# Ranking nanobody variants against a Rap1a immunity protein domain

A protein surface that mixes oily side chains with charged ones sets a binder two tasks: to shield the former from water, and to leave the latter either solvated or paired with a polar partner. The target here, a Rap1a immunity protein domain-containing protein from Gammaproteobacteria, presented such a surface, built from helices and loops. The binder was a nanobody (VHH) of 115 residues.

Target sequence: MNRIGINSMNICFSWNVMLSGFLLFFSMNAFPLSAQQFSEICRSGTVKCSDDPVMHAYVGGALDLLATLQEETGYLEKIYCKAPLALFDVPTIIGFMEEGAGVDDQRNAMLLFIDYFEQQGGCGQ

Starting nanobody: QLQLVESGGGLVQAGGSMRLSCAASRNDPFLLMGWHRQAPGKQRELVAKIIGSVTDYADSVKGRFTISRDNTKNTVYLQMNSLKVEDTAVYYCAAVEQDYWRLYWGQGTQVTVSS

The predicted pose of the binder on its target:
Amino acid sequence: MNRIGINSMNICFSWNVMLSGFLLFFSMNAFPLSAQQFSEICRSGTVKCSDDPVMHAYVGGALDLLATLQEETGYLEKIYCKAPLALFDVPTIIGFMEEGAGVDDQRNAMLLFIDYFEQQGGCGQ
Amino acid sequence: QLQLVESGGGLVQAGGSMRLSCAASRNDPFLLMGWHRQAPGKQRELVAKIIGSVTDYADSVKGRFTISRDNTKNTVYLQMNSLKVEDTAVYYCAAVEQDYWRLYWGQGTQVTVSS
Repeated sequence: MNRIGINSMNICFSWNVMLSGFLLFFSMNAFPLSAQQFSEICRSGTVKCSDDPVMHAYVGGALDLLATLQEETGYLEKIYCKAPLALFDVPTIIGFMEEGAGVDDQRNAMLLFIDYFEQQGGCGQ
Repeated sequence: QLQLVESGGGLVQAGGSMRLSCAASRNDPFLLMGWHRQAPGKQRELVAKIIGSVTDYADSVKGRFTISRDNTKNTVYLQMNSLKVEDTAVYYCAAVEQDYWRLYWGQGTQVTVSS
């Protein structure tokens, strides 16, 4: 068996390649998304990050949670005060998050989303 | 395609009153609605907003302007009392649609306050 290592080597190499691909696939699908990963998706796209459908879906999900929290608890009233309605412009939110996302920032990217409303929502006035 | 249609603008004397209306062309749910204005040579500014039953106003219009909403008609109103020459601007209706968080603007209506 070990004297004909070509079969073992081919099986191991093929298995290692499939296993490595499988592990990379799992890593790429990890949740929650870090600020670094958010920044990497922005830079790797073929379009401006604020126009990226993936980023629109990501931020859109966070906004959907805000709509739900407003309906259930009135939470949006606590974070949105005197700012213009353009505060909720998805490309604007993505742009702010992109500017705030550090290269080595391992924190949850939703902290950038929260920070946007804390800085721009007009409640500290 | 959703459209916001403003009405009620025009010419009014200082100290007078005017009511603006903004109706959505479809029954889409709006999370929030508001009014902005843009005077000549100035940037567009928020005048009033409404989220559910909670209202907020620019300091320059507090006590004079009232925003209200009729959810059965998908319509928002701006009652403007004690109008000043400084209130002269193009007034824009705006709304954030709940399902896709799209921001919609009306085409604007001119309000002119003469002394």

All structures and effects on binding described here were predicted by computation, and none was measured. Residues are numbered sequentially along each chain, not by an antibody scheme. Each step made one change to the baseline, meaning the best nanobody design so far.

1. Lysine was put in place of Trp101 in CDR3. The starting design had no reliable placement on the target, so the tryptophan's partners were unknown. The variant ranked lower and was dropped. It too lacked a dependable pose, leaving no contacts to explain the cost of trading an aromatic ring for a flexible, charged chain.

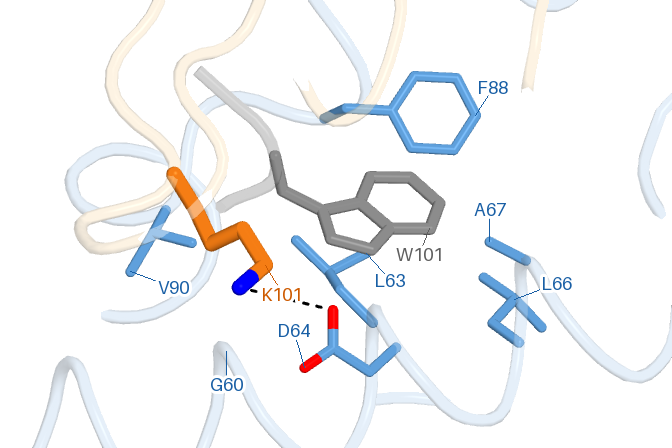
Lysine (orange) in place of Trp101 (gray), with target residues in blue, including Leu63, Asp64 and Ala67. Dashes in these pictures mark polar contacts in a single prediction; some don't hold up in repeat predictions, and the text doesn't count them.

2. In CDR1, tryptophan was tried in place of Leu32, whose partners were likewise unknown. This design ranked lower, and the start remained the baseline. The larger side chain brought no trustworthy pose, so the cause stayed unclear.

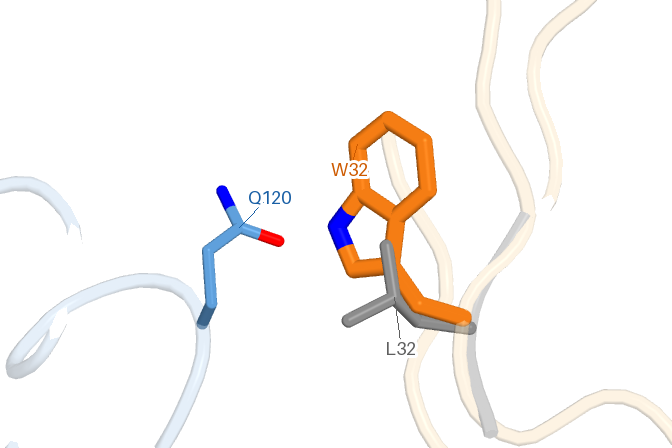
Tryptophan in place of Leu32, with the old binder overlaid on the new pose and target Gln120 shown.

3. Glutamine went in place of Tyr57, a CDR2 residue with no assignable contacts. The result ranked far higher and became the baseline. The nanobody now took a definite position, with the backbone of Gln57 hydrogen-bonded to target Lys82. Tyrosine has the same backbone atoms, so this bond alone did not explain the gain. Possibly the bulky ring had hindered this segment's approach to the target.

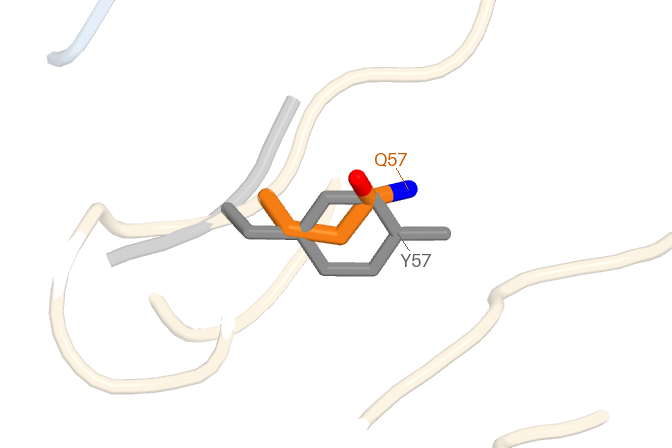
Glutamine in place of Tyr57, with no target residue near enough to show.

4. Methionine was tested in place of Leu32, which now nestled against target Leu76, Tyr80 and Phe88. The variant ranked far lower and was discarded. It could no longer be placed reliably on the target. Since tryptophan had also fared poorly, hydrophobicity alone seemed insufficient here, and leucine's compact, branched shape probably mattered.

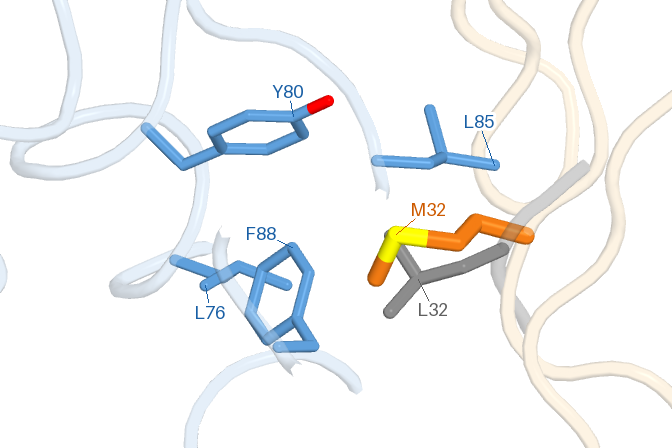
Methionine in place of Leu32, beside target Leu76, Tyr80, Leu85 and Phe88.

5. This step put threonine in place of Ile51, a CDR2 residue resting on target Gln70, Glu77 and Tyr80. The design ranked far lower, so isoleucine stayed. Thr51 touched only Gln70, to which its backbone also made a hydrogen bond. Nanobody Lys49 gained a salt bridge to target Glu77 but lost its bond to the backbone of target Cys81, and nanobody Leu32 left target Leu76. The new polar pairings apparently could not repay these losses.

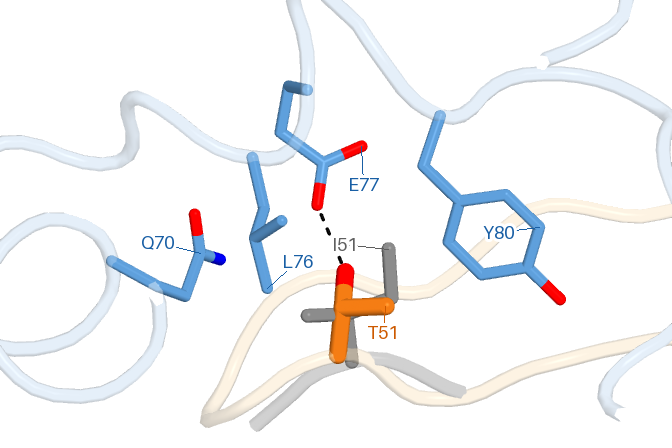
Threonine in place of Ile51, near target Gln70, Leu76, Glu77 and Tyr80.

6. Tyrosine was introduced in place of Trp101, which lay against target Leu63, Asp64 and Ala67 and hydrogen-bonded to Asp64. Ranking far lower, the variant was set aside. No dependable pose remained. Tyrosine is also aromatic and can donate a hydrogen bond, but its single ring may have covered too little of this helix.

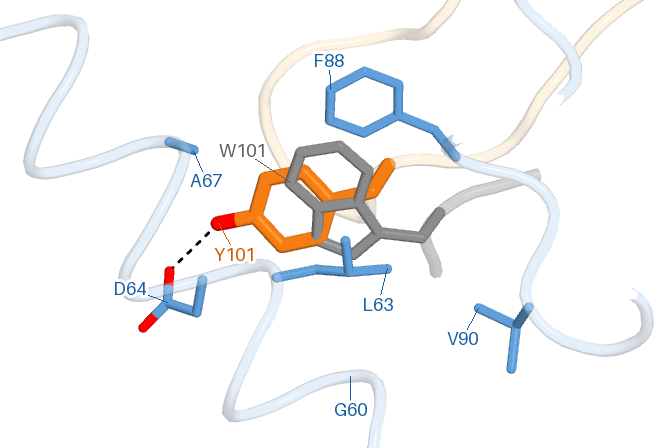
Tyrosine in place of Trp101, with target residues including Gly60, Leu63, Asp64 and Ala67.

7. The next change was phenylalanine in place of Leu31, a CDR1 residue touching only target Ala67. It ranked higher and joined Gln57 in the baseline. Phe31 kept Ala67 and also reached target Leu76 and Phe88. Nanobody Leu32 exchanged target Leu76 for Leu85, while nanobody Ile51 lost target Gln70 and Glu77. The broad ring probably helped by bridging nonpolar groups that leucine had not spanned.

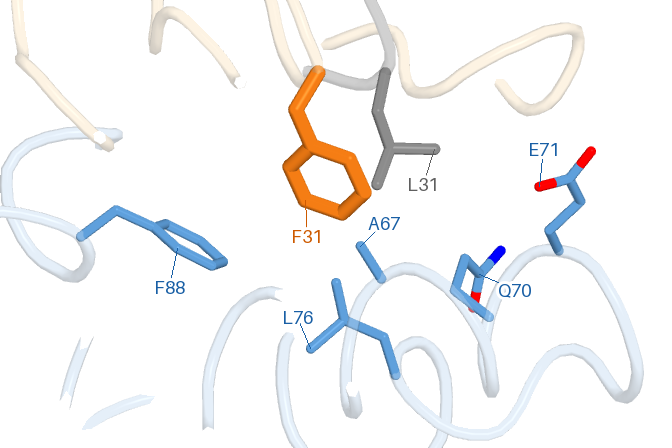
Phenylalanine in place of Leu31, among target Ala67, Gln70, Glu71, Leu76 and Phe88.

8. Glycine was put in place of Asp99, a CDR3 residue without a consistent target partner. The rank was essentially unchanged, and the baseline stood. Gly99 only grazed target Asp64. Removing a negative charge near an acidic residue might have helped, but the aspartate was probably too little engaged to matter.

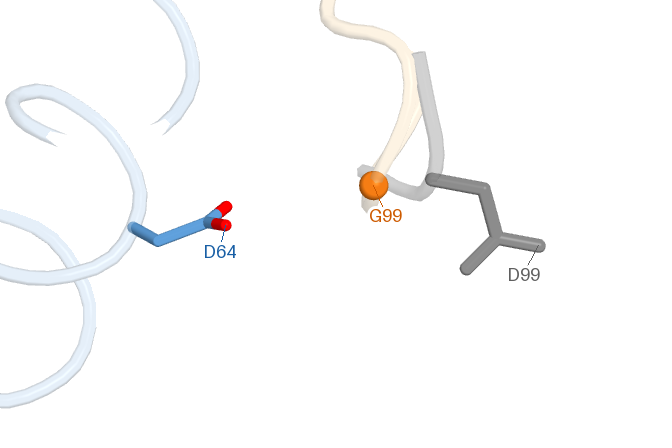
Glycine in place of Asp99, near target Asp64.

9. Isoleucine was tried in place of Phe31, whose ring met target Ala67, Leu76 and Phe88. This ranked far lower, and phenylalanine was retained. Ile31 touched target Ala67, Gln70 and Leu76 but missed Phe88. Nanobody Lys49 and Ile51 gained packing, yet Trp101 lost its contact with target Gly60 and its hydrogen bond to Asp64. Neither leucine nor isoleucine reached Phe88 from this position, suggesting that the ring's reach mattered.

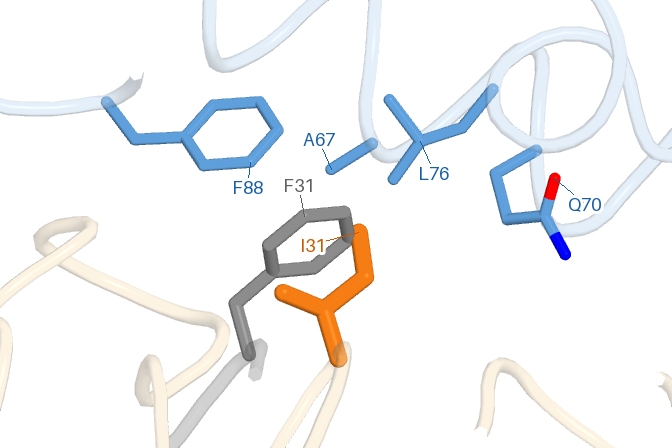
Isoleucine in place of Phe31, with target Ala67, Gln70, Leu76 and Phe88.

10. In CDR2, arginine went in place of Val54, which only brushed target Gln70 and Glu77. The two designs ranked about level, so valine stayed. Arg54 leaned on Glu77 and hydrogen-bonded to the backbone of target Tyr80. The cost of ordering a long side chain and stripping away its water may have cancelled any benefit.

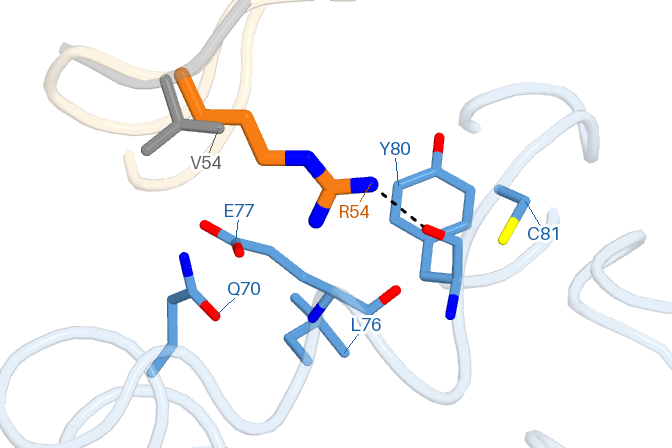
Arginine in place of Val54, with target residues including Gln70, Glu77 and Tyr80.

11. Tyrosine was tested in place of Leu103, a CDR3 residue seated against target Leu85 and Ala86. The variant ranked far lower and was not kept. Tyr103 touched the same residues, so the contacts did not account for the drop. A rigid ring with a polar tip may simply have fitted this nonpolar spot less well.

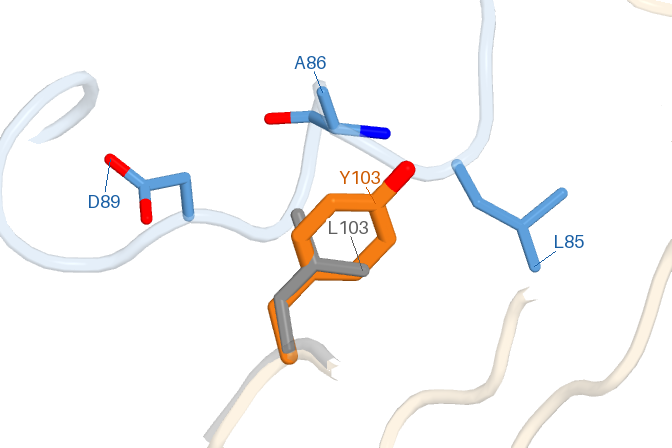
Tyrosine in place of Leu103, beside target Leu85, Ala86 and Asp89.

12. Tyrosine in place of Trp101 was tried on the baseline that now carried Phe31. Here the tryptophan covered target Gly60, Leu63 and Ala67 and hydrogen-bonded to Asp64. The change ranked lower, and tryptophan remained. Tyr101 pressed against Leu63 and Asp64, hydrogen-bonding to their backbones and to the Asp64 side chain, while nanobody Ile51 and Val96 gained contacts with target Gln70 and Leu85, respectively. However, the tyrosine missed Gly60 and Ala67, which suggested that broad coverage of the helix outweighed extra hydrogen bonds.

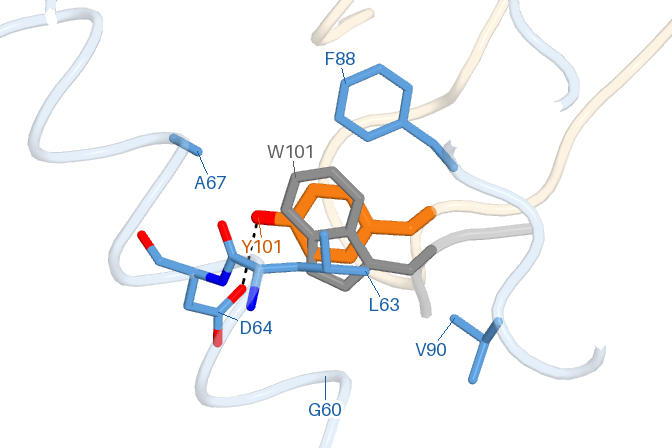
Tyrosine in place of Trp101, shown with target Gly60, Leu63, Asp64, Ala67, Phe88 and Val90.

13. Phenylalanine went in place of Tyr100, a CDR3 residue that made no lasting contact with the target. The ranking hardly moved, and the baseline was kept. Phe100 formed a hydrogen bond to target His56 through its own backbone. The missing hydroxyl had apparently contributed little.

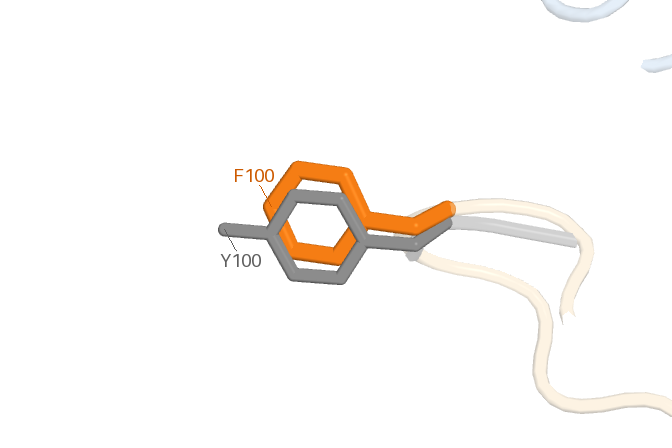
Phenylalanine in place of Tyr100, with no target residue close enough to appear.

14. This step placed tyrosine in place of Lys49, a CDR2 residue that lay along target Tyr80 and hydrogen-bonded to the backbone of target Cys81. The design ranked far lower, so lysine stayed. The variant had no reliable pose. Lysine offers a slender hydrocarbon stem for packing and an amino tip for a backbone carbonyl, an arrangement that a stiff ring probably could not reproduce.

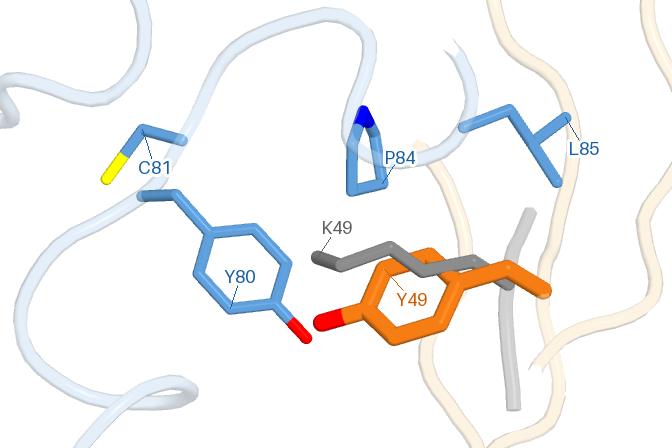
Tyrosine in place of Lys49, near target Tyr80, Cys81, Pro84 and Leu85.

15. Leucine was introduced in place of Val96, a CDR3 residue touching target Phe88. It ranked about the same and was not carried forward. Leu96 kept that contact. Nanobody Leu46 and Trp101 gained packing against target Ala83 and Asp64, respectively, but nanobody Phe31 lost Phe88. The larger side chain seemed to redistribute packing without improving it.

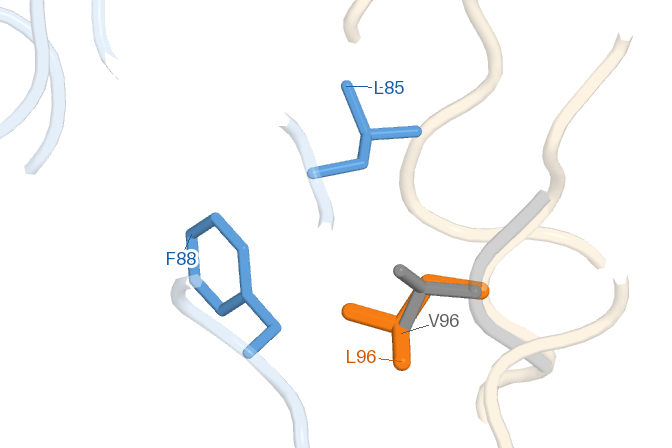
Leucine in place of Val96, beside target Leu85 and Phe88.

16. Histidine was put in place of Tyr100, which had no regular partner on the target. The variant ranked roughly even with the baseline, which was retained. His100 found no lasting partner either, consistent with a side chain that played little part in the interface.

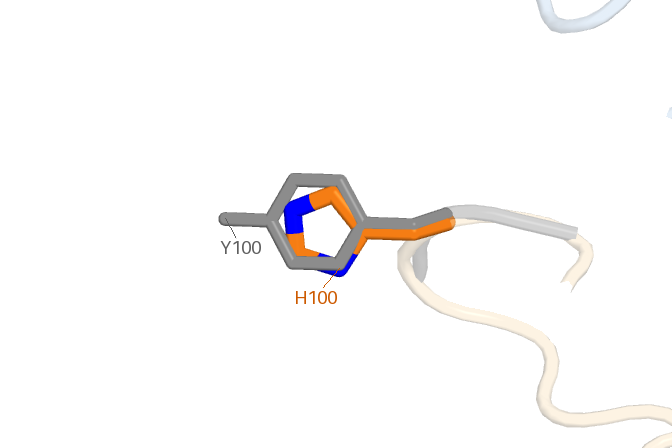
Histidine in place of Tyr100, with no target residue within drawing range.

The best design overall came from step 7 and carried glutamine in place of Tyr57 and phenylalanine in place of Leu31. It ranked far higher than the start, although its interface was predicted with only moderate confidence.

Final nanobody: QLQLVESGGGLVQAGGSMRLSCAASRNDPFFLMGWHRQAPGKQRELVAKIIGSVTDQADSVKGRFTISRDNTKNTVYLQMNSLKVEDTAVYYCAAVEQDYWRLYWGQGTQVTVSS

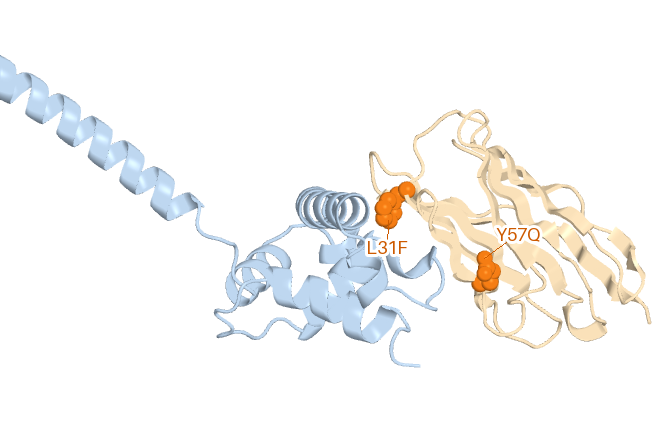
The whole final complex, with the target pale blue, the nanobody pale orange and its changed side chains, Phe31 and Gln57, as orange spheres.

The predictions favored a binder that fitted closely over the target's hydrophobic Leu76, Tyr80, Leu85 and Phe88. On the nanobody, that meant an aromatic ring at position 31 and branched aliphatic side chains at 32, 51 and 103, with either valine or leucine at 96. They also favored tryptophan at 101, broad enough to span the target helix from Gly60 to Ala67 while hydrogen-bonding to Asp64.

Polar contacts complemented this packing. Nanobody Lys49 bonded to the backbone of target Cys81, and Gln57, preferred over tyrosine, used its own backbone to engage target Lys82. In the model, nanobody Asp56 and Asp59 formed salt bridges with that lysine, despite the like charge of nanobody Lys62 nearby, and framework His36 bonded to the backbone of target Leu85, though these positions were never varied.

The predictions argued against shrinking the rings at nanobody positions 31 and 101, putting aromatic bulk at 32, 49, 57 or 103, or using methionine at 32 or threonine at 51. The changes tried at 54, 99 and 100 made little difference, and added polar contacts did not make up for a loss of well-fitted packing.